# Sequence changes in a minibinder against a Dabb family protein

The target was a Dabb family protein, or possibly one domain of it, from Candidatus Faecousia sp.

Target sequence: MLRHIVCWKLKGTAEEQERVVCRFREMMDDLQKILPEILSCSIGVNLHEGEEAFDLCVDETFADQPTLEYYLYYPDHVAIRDYMSASSYDKMVFDFLY

Starting binder sequence: SNYALQIASVAKEGEEAKGLKVADRIAALEQLLMRIHSTLAKLFKKQMEAPSQKTKDLIAAGERVLKELRKDDKEAEAEYAVLTGAPSHQ

Co-folded model of the target and the binder:
Amino acid sequence: MLRHIVCWKLKGTAEEQERVVCRFREMMDDLQKILPEILSCSIGVNLHEGEEAFDLCVDETFADQPTLEYYLYYPDHVAIRDYMSASSYDKMVFDFLY
Amino acid sequence: SNYALQIASVAKEGEEAKGLKVADRIAALEQLLMRIHSTLAKLFKKQMEAPSQKTKDLIAAGERVLKELRKDDKEAEAEYAVLTGAPSHQ
């Protein structure tokens, strides 16, 4: 099993950030309907405050590294990645086997 | 890279796996899923970098194989759960 964790620091006002979060949830919900390879998906807004705090996190589970690579390059995921890249100024990625 | 051969090989081995006992069939299907996922990831990258109809046709062929493997794996996992009383991973 492989865990894929991504966090972002979002651009803009609180209102703009809330719209990004809502849009991200919608796109991820749609993707989950078509990709059974996404074994689990949790999306959270950070409760921790401060300059070090990321704003949004996604926590996903996949069977293995080849399955994650299929997901990462799947066209609908690439569209989500591009949206989040345009909407954020920092990103952290953490992949681990468990 | 001969992607057409990779896809055809996975499809053929998927058909051959249907003759295996359920535990061996699951193991075979999981390995085939890993292979087709890897091939499709490479084809998606190729299509992004250099769009072509040939690559699109290969992606379509690979996606058809993947759909069949997903179905076969889901059915094998359900069969295994019934035979062993173990929870399905669906």
């Amino acid at each position: 099993m492989l865990r894929h964790i991504v966090c972002w620091k979002l651009k803009g006002t609180a209102e703009e950030q809330e719209r990004v979060v809502c849009r991200f949830r919608e796109m991820m919900d749609d993707l989950q309907k078509i990709l059974p390879e996404i074994l689990s998906c949790s999306i959270g807004v950070n409760l921790h405050e401060g300059e070090e705090a990321f704003d949004l996190c996604v926590d996903e589970t996949f069977a293995d590294q080849p399955t994650l690579e299929y997901y990462l390059y799947y066209p609908d995921h690439v569209a989500i990645r591009d949206y989040m890249s345009a909407s954020s100024y920092d990103k952290m990625v953490f992949d681990f086997l468990y | 890279s001969n992607y057409a051969l990779q896809i055809a090989s996975v499809a053929k081995e998927g058909e051959e796996a249907k003759g295996l006992k359920v535990a061996d069939r699951i193991a075979a299907l999981e390995q085939l899923l890993m292979r087709i996922h890897s091939t499709l990831a490479k084809l998606f990258k190729k299509q992004m970098e250099a769009p072509s109809q040939k690559t699109k046709d290969l992606i379509a062929a690979g996606e058809r194989v993947l759909k069949e493997l997903r179905k076969d794996d889901k059915e094998a996992e359900a069969e295994y759960a019934v035979l062993t009383g173990a929870p399905s991973h669906q």

All structures and binding effects described here are computed estimates, which only experiments could confirm.

## Trial 1. Glu63Ala and Leu66Asp

Per the model, binding after Glu63Ala and Leu66Asp moved sharply downward relative to the parent sequence, here the starting binder. Both residues lay on the binder's third helix, where Glu63 had hydrogen-bonded to target Tyr70 and Leu66 had rested against it. The variant could not be placed reliably, plausibly because alanine cannot form that bond and aspartate puts charge beside an aromatic ring.

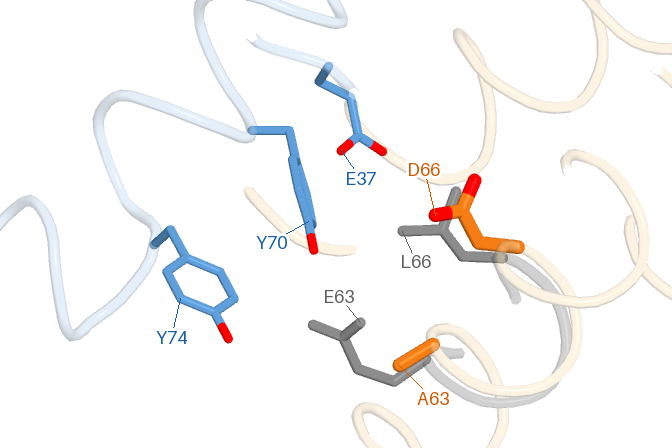
Glu63Ala and Leu66Asp overlaid on the parent's pose, with old side chains gray, new ones orange and target Glu37, Tyr70 and Tyr74 blue. In every panel, a dashed line is a polar contact in that particular model; the text follows the consensus of the predictions, so the two can differ.

## Trial 2. Leu40Ile and Phe44Trp

The model estimated that Leu40Ile and Phe44Trp, on the second helix, left binding essentially unchanged. Isoleucine preserved leucine's contact with target Tyr70. Phe44 had touched target Tyr70, Tyr73, Tyr74 and Pro75, whereas tryptophan reached only Tyr73 and Pro75. Binder Glu63 gained packing against target Tyr70, perhaps compensating. Neither change was kept.

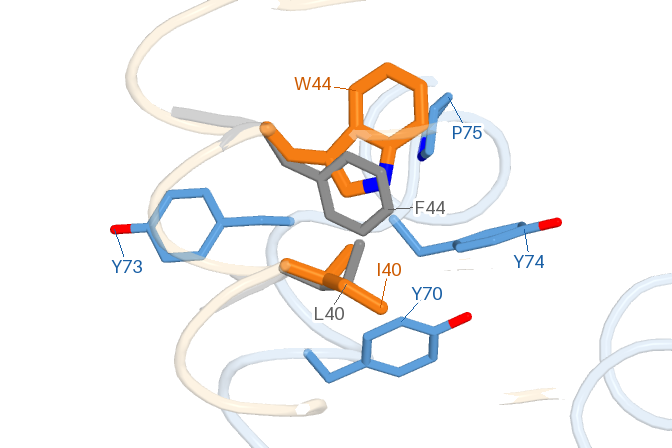
Leu40Ile and Phe44Trp beside target Tyr70, Tyr73, Tyr74 and Pro75.

## Trial 3. Met34Leu and Ser38Ile

For Met34Leu and Ser38Ile, the model expected binding to fall steeply. On the second helix, Met34 had lain against target Asp64 and Pro66, while Ser38 grazed Pro66. No dependable binding mode emerged, and either branched replacement may have fitted poorly there.

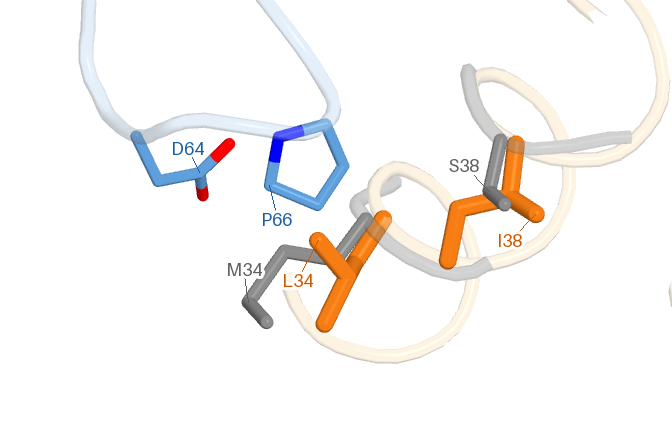
Met34Leu and Ser38Ile beside target Asp64 and Pro66.

## Trial 4. Ala81Ile

When Ala81Ile was introduced into the parent sequence, predicted binding improved greatly, and the change was carried forward. Neither residue at this third-helix position touched the target consistently. Binder Glu63 gained packing against target Tyr70, but that had also happened without net benefit in trial 2. The larger hydrophobic side chain may have steadied the binder's fold.

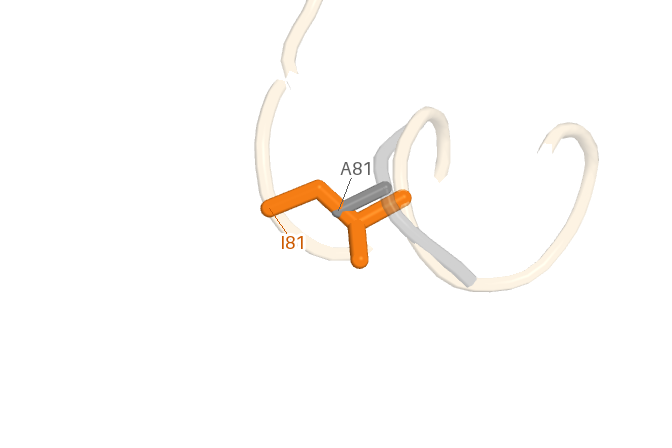
Ala81Ile, with no target residue close enough to draw.

## Trial 5. His37Asn and Glu63Ala

Next to the parent sequence, the variant with His37Asn and Glu63Ala was predicted to bind far worse. From the second helix, His37 had hydrogen-bonded to target Glu37 and Thr67 and packed against both, as well as Pro66 and Tyr70. Replacing its ring while removing binder Glu63's bond to target Tyr70 probably disrupted this network, and no trustworthy complex was obtained.

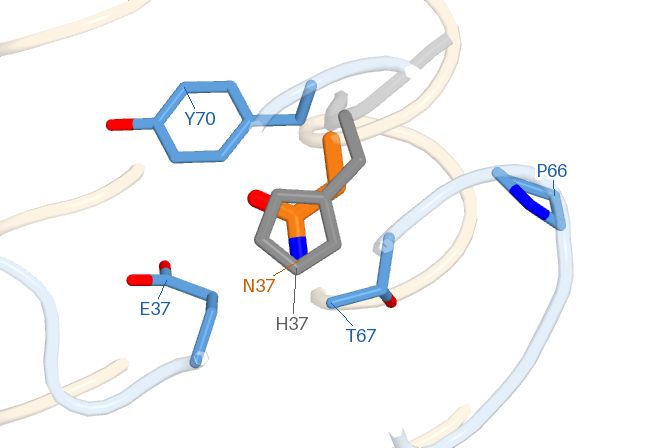
His37Asn among target Glu37, Pro66, Thr67 and Tyr70.

## Trial 6. Ser9Gln and Ser88Pro

After Ser9Gln and Ser88Pro, modelled binding moved upward, and both entered the parent sequence. Position 9, in the binder's first helix, and position 88, in its terminal loop, made no lasting target contact before or afterward. Glutamine favors helices and proline stiffens loops, but the contacts did not explain the gain.

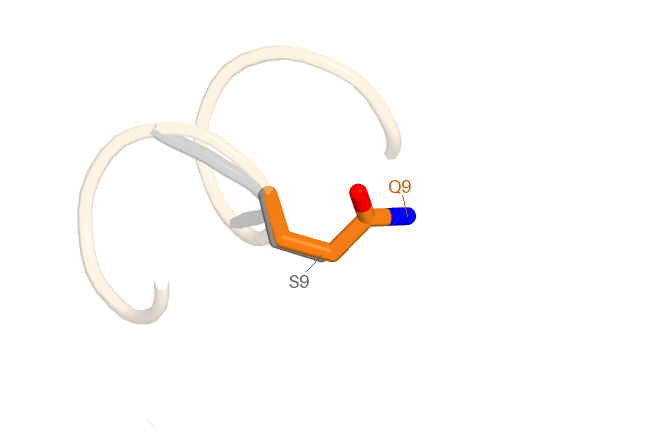
Ser9Gln, with no target residue nearby.

## Trial 7. His37Thr

The model estimated that His37Thr alone greatly diminished binding, leaving the binder's placement uncertain. Threonine can form hydrogen bonds, but was probably too short to bridge target Glu37 and Thr67 while covering Pro66 and Tyr70, as histidine had.

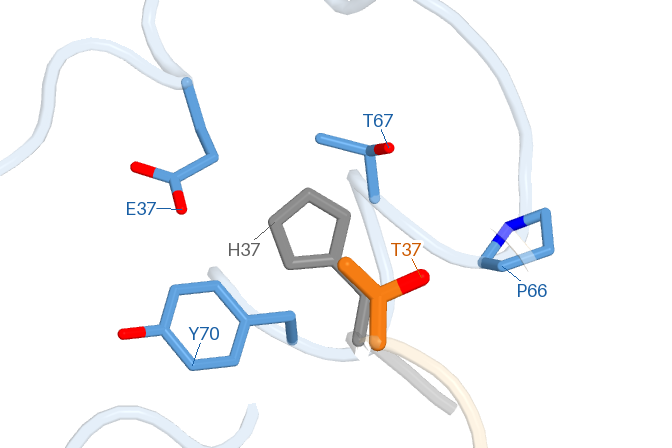
His37Thr among target Glu37, Pro66, Thr67 and Tyr70.

## Trial 8. Gln90Met

For Gln90Met, the model expected binding to fall. Neither the polar nor the hydrophobic side chain at the binder's last position engaged the target steadily, so the contacts left this loss unexplained.

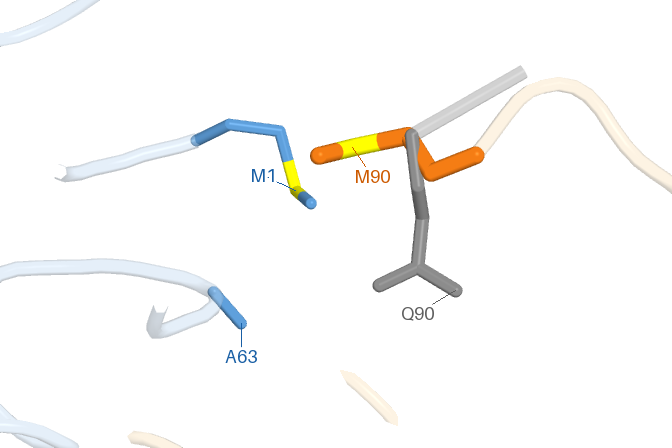
Gln90Met with target Met1 and Ala63.

## Trial 9. Ser38Val

When Ser38Val was introduced, predicted binding declined. Valine packed against target Pro66, which serine had only brushed, but binder His37 lost its own contact with that proline. The added bulk may have displaced a more useful interaction.

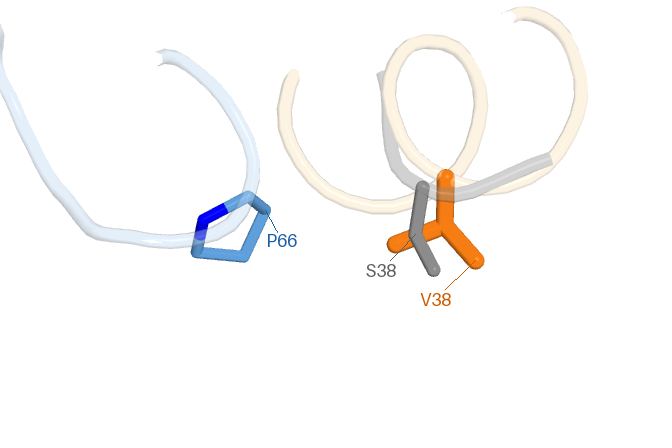
Ser38Val beside target Pro66.

## Trial 10. Leu40Phe and Phe44Tyr

Compared with the parent sequence, the variant with Leu40Phe and Phe44Tyr bound far worse in the model. Both new rings retained their predecessors' contacts, and binder Arg70 gained a hydrogen bond to target Tyr70. However, binder Glu63 lost its bond to that tyrosine and binder His37 lost contact with target Pro66, suggesting that the enlarged pair unsettled its neighbors.

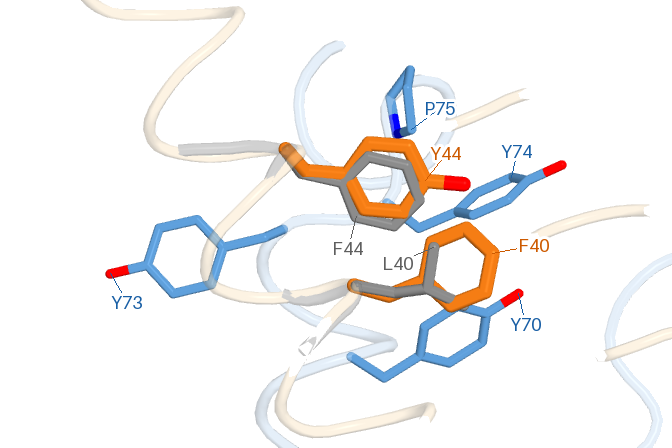
Leu40Phe and Phe44Tyr beside target Tyr70, Tyr73, Tyr74 and Pro75.

## Trial 11. Glu30Thr and Phe44Leu

Per the model, binding after Glu30Thr and Phe44Leu moved upward, and both changes were adopted. Position 30, on the second helix, had no persistent target contact in either form. Leu44 gave up target Tyr74 but kept Tyr70, Tyr73 and Pro75, while binder Ala41 newly reached target Tyr70. Leucine may have let the helix settle closer, although its contribution was not isolated.

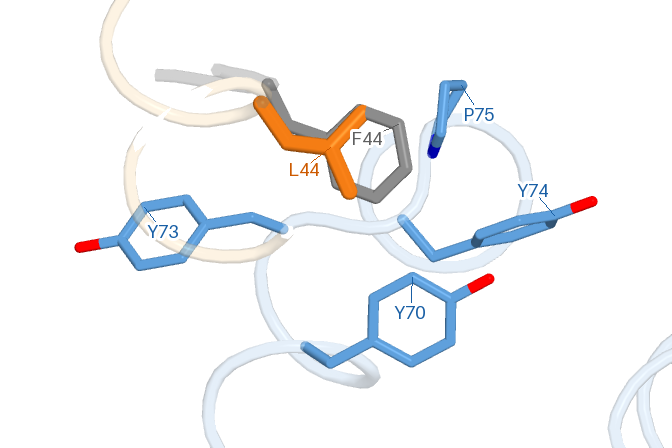
Phe44Leu beside target Tyr70, Tyr73, Tyr74 and Pro75.

## Trial 12. Leu40Ala and Leu66Glu

The model estimated that Leu40Ala and Leu66Glu severely diminished binding. Both leucines had packed against target Tyr70, from separate helices. Shortening one and charging the other probably stripped away its hydrophobic cover, and no reliable complex resulted.

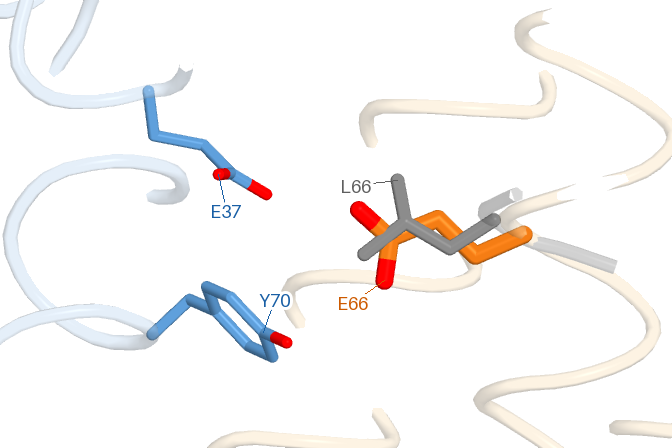
Leu66Glu near target Glu37 and Tyr70.

## Trial 13. Ser38Asn and Arg70Asp

For Ser38Asn and Arg70Asp, the model expected binding to fall sharply. On the third helix, Arg70 had lain against target Pro36 and formed a salt bridge with target Glu37. Aspartate, short and negatively charged like that glutamate, did neither. Asn38 only skimmed target Pro66 and Glu69. Binder Met34 also lost target Asp64, and binder Ala41 and Glu63 stopped packing against target Tyr70.

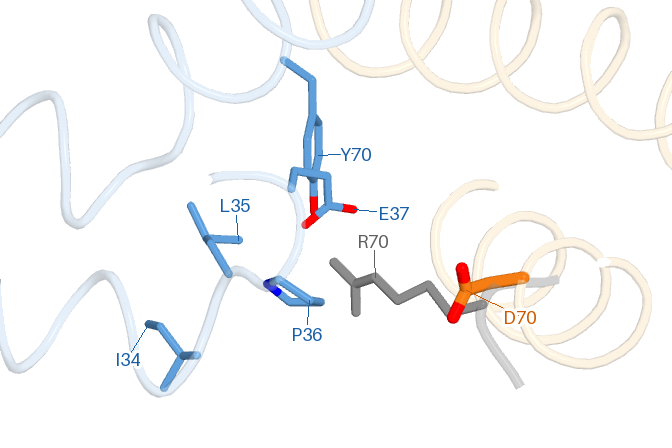
Arg70Asp near target Pro36, Glu37 and Tyr70.

## Trial 14. Asp73Thr and Val82Ala

When Asp73Thr and Val82Ala were introduced, predicted binding held about steady, and the parent sequence was retained. Neither third-helix position had stable target contacts before or afterward, consistent with the lack of effect.

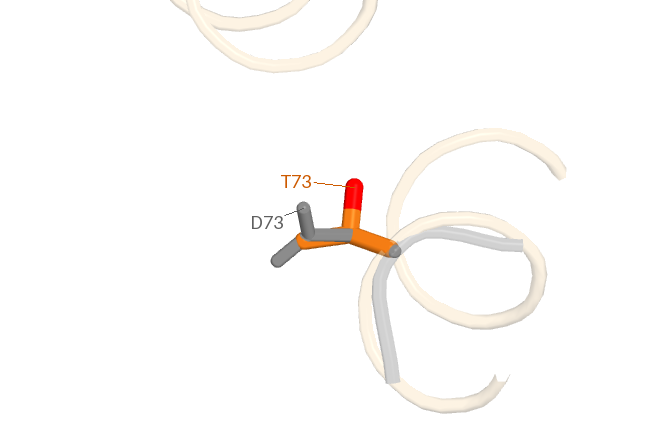
Asp73Thr, with no target residue within range.

## Trial 15. Lys45Arg and Arg70Tyr

Next to the parent sequence, the variant with Lys45Arg and Arg70Tyr was predicted to bind much worse. Arg45, on the second helix, preserved lysine's contact with target Tyr73. The binder's new tyrosine packed against target Pro36 and Glu37 and hydrogen-bonded to the latter, probably a poor substitute for the salt bridge. Binder Ser38 gained packing against target Pro66, but Leu44 lost target Pro75 and Glu63 no longer packed against target Tyr70.

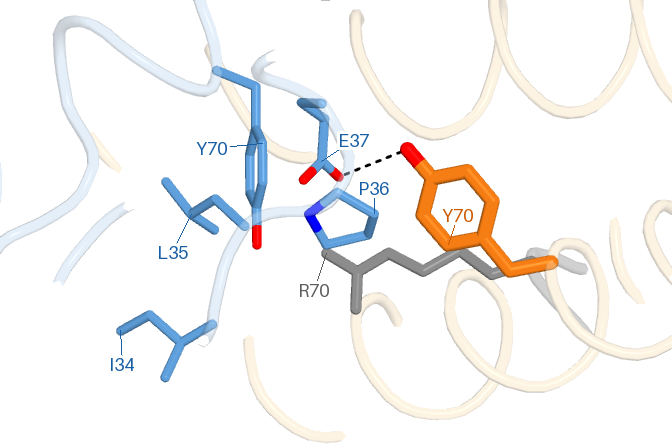
Arg70Tyr near target Pro36, Glu37 and Tyr70.

## Trial 16. His37Lys and Ala50Asp

After His37Lys and Ala50Asp, modelled binding moved far downward. Lysine formed a salt bridge with target Glu37 and kept the hydrogen bond to target Thr67, but lost target Pro66, while binder Ala41 lost target Tyr70. Loop position 50 remained without steady target contact. As with asparagine and threonine, the absence of histidine's flat ring may have mattered, though Asp50 could have contributed.

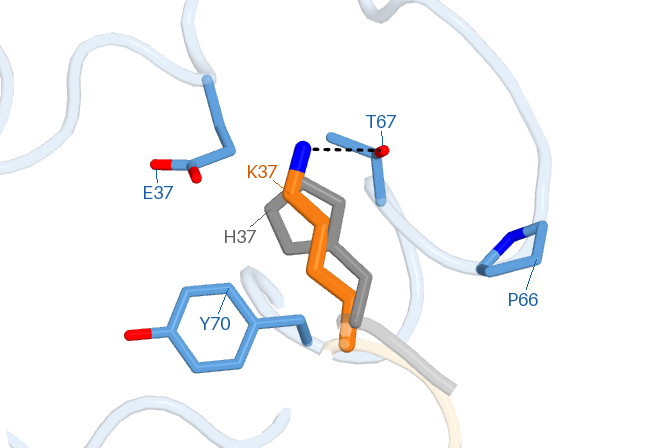
His37Lys among target Glu37, Pro66, Thr67 and Tyr70.

## Trial 17. Leu40Arg and Lys45Gly

The model estimated that Leu40Arg and Lys45Gly drastically diminished binding, and it found no convincing arrangement of the complex. Arginine put charge where leucine had met target Tyr70, while glycine removed the side chain touching target Tyr73 and may have weakened the helix.

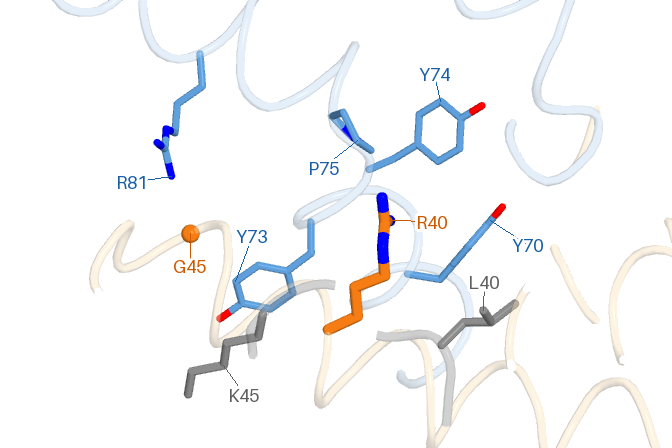
Leu40Arg and Lys45Gly overlaid on the parent's pose, near target Tyr70, Tyr73, Tyr74, Pro75 and Arg81.

## Trial 18. Leu40Met and Leu66Gly

For Leu40Met and Leu66Gly, the model expected binding to fall steeply, and the binder's position became uncertain. Both leucines had covered target Tyr70. Methionine remains hydrophobic, so the missing side chain at 66 seemed the likelier cause, though it was not tested alone.

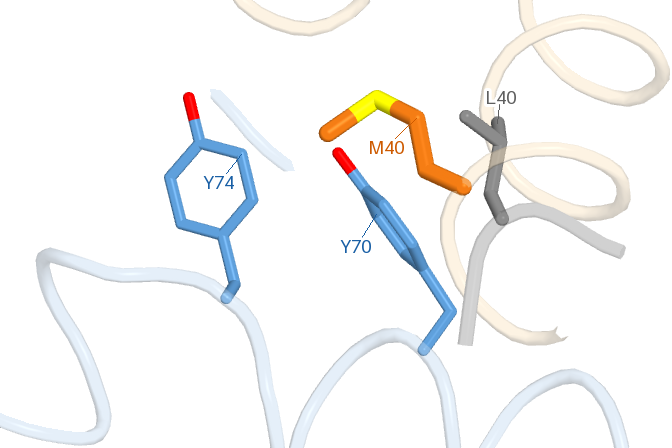
Leu40Met near target Tyr70 and Tyr74.

## Trial 19. Leu44Tyr and Leu66Trp

When Leu44Tyr and Leu66Trp were introduced, predicted binding declined markedly, and no binding mode could be assigned with confidence. Both leucines had touched target Tyr70, with Leu44 also reaching Tyr73 and Pro75. Two large rings may have crowded this surface.

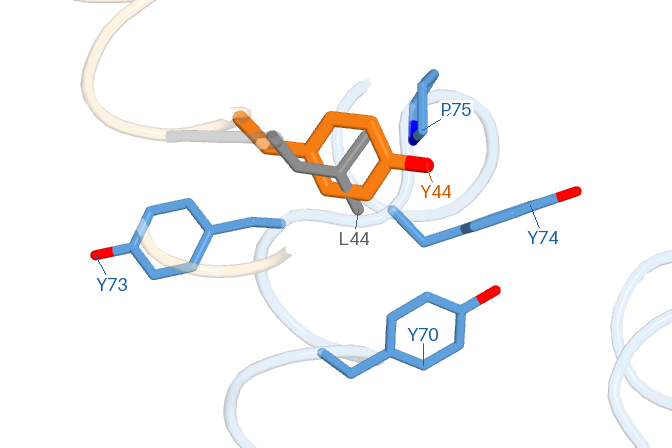
Leu44Tyr beside target Tyr70, Tyr73, Tyr74 and Pro75.

## The resulting binder and what the target favored

The best design came from trial 11 and carried Ser9Gln, Glu30Thr, Phe44Leu, Ala81Ile and Ser88Pro. Its interface was modelled confidently, and its predicted binding far exceeded that of the starting binder.

Final binder sequence: SNYALQIAQVAKEGEEAKGLKVADRIAALTQLLMRIHSTLAKLLKKQMEAPSQKTKDLIAAGERVLKELRKDDKEAEAEYIVLTGAPPHQ

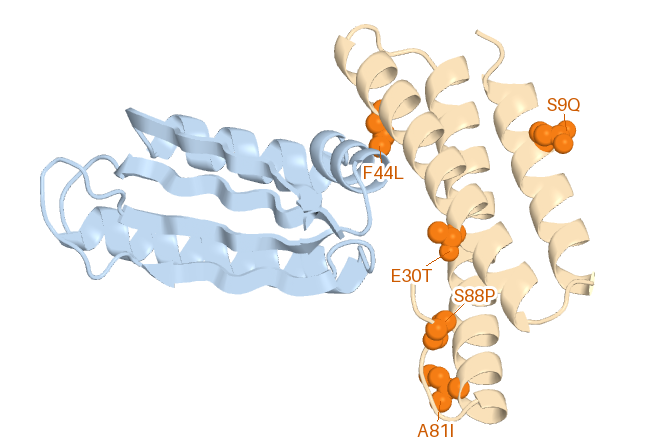
The final complex, with the target pale blue, the binder pale orange and side chains differing from the start as orange spheres.

The predictions favored moderately sized hydrophobic side chains around target Tyr70, supplied by binder Leu40, Leu44 and Leu66 and supported by Ala41 and a hydrogen bond from Glu63. Target Glu37 was best served by histidine at binder position 37, which also bonded to target Thr67, and by positively charged arginine at position 70. At the edges, binder Met34 met target Asp64, Lys45 and Met48 met target Tyr73, and Met48 reached target Val78. Away from the interface, isoleucine at binder position 81 gave the largest predicted gain.

The predictions argued against replacing binder His37 or Arg70, enlarging Ser38, placing tyrosine at 44, or putting charged or very small residues at 40 and 66. Most of this evidence came from paired changes, so individual contributions remained uncertain.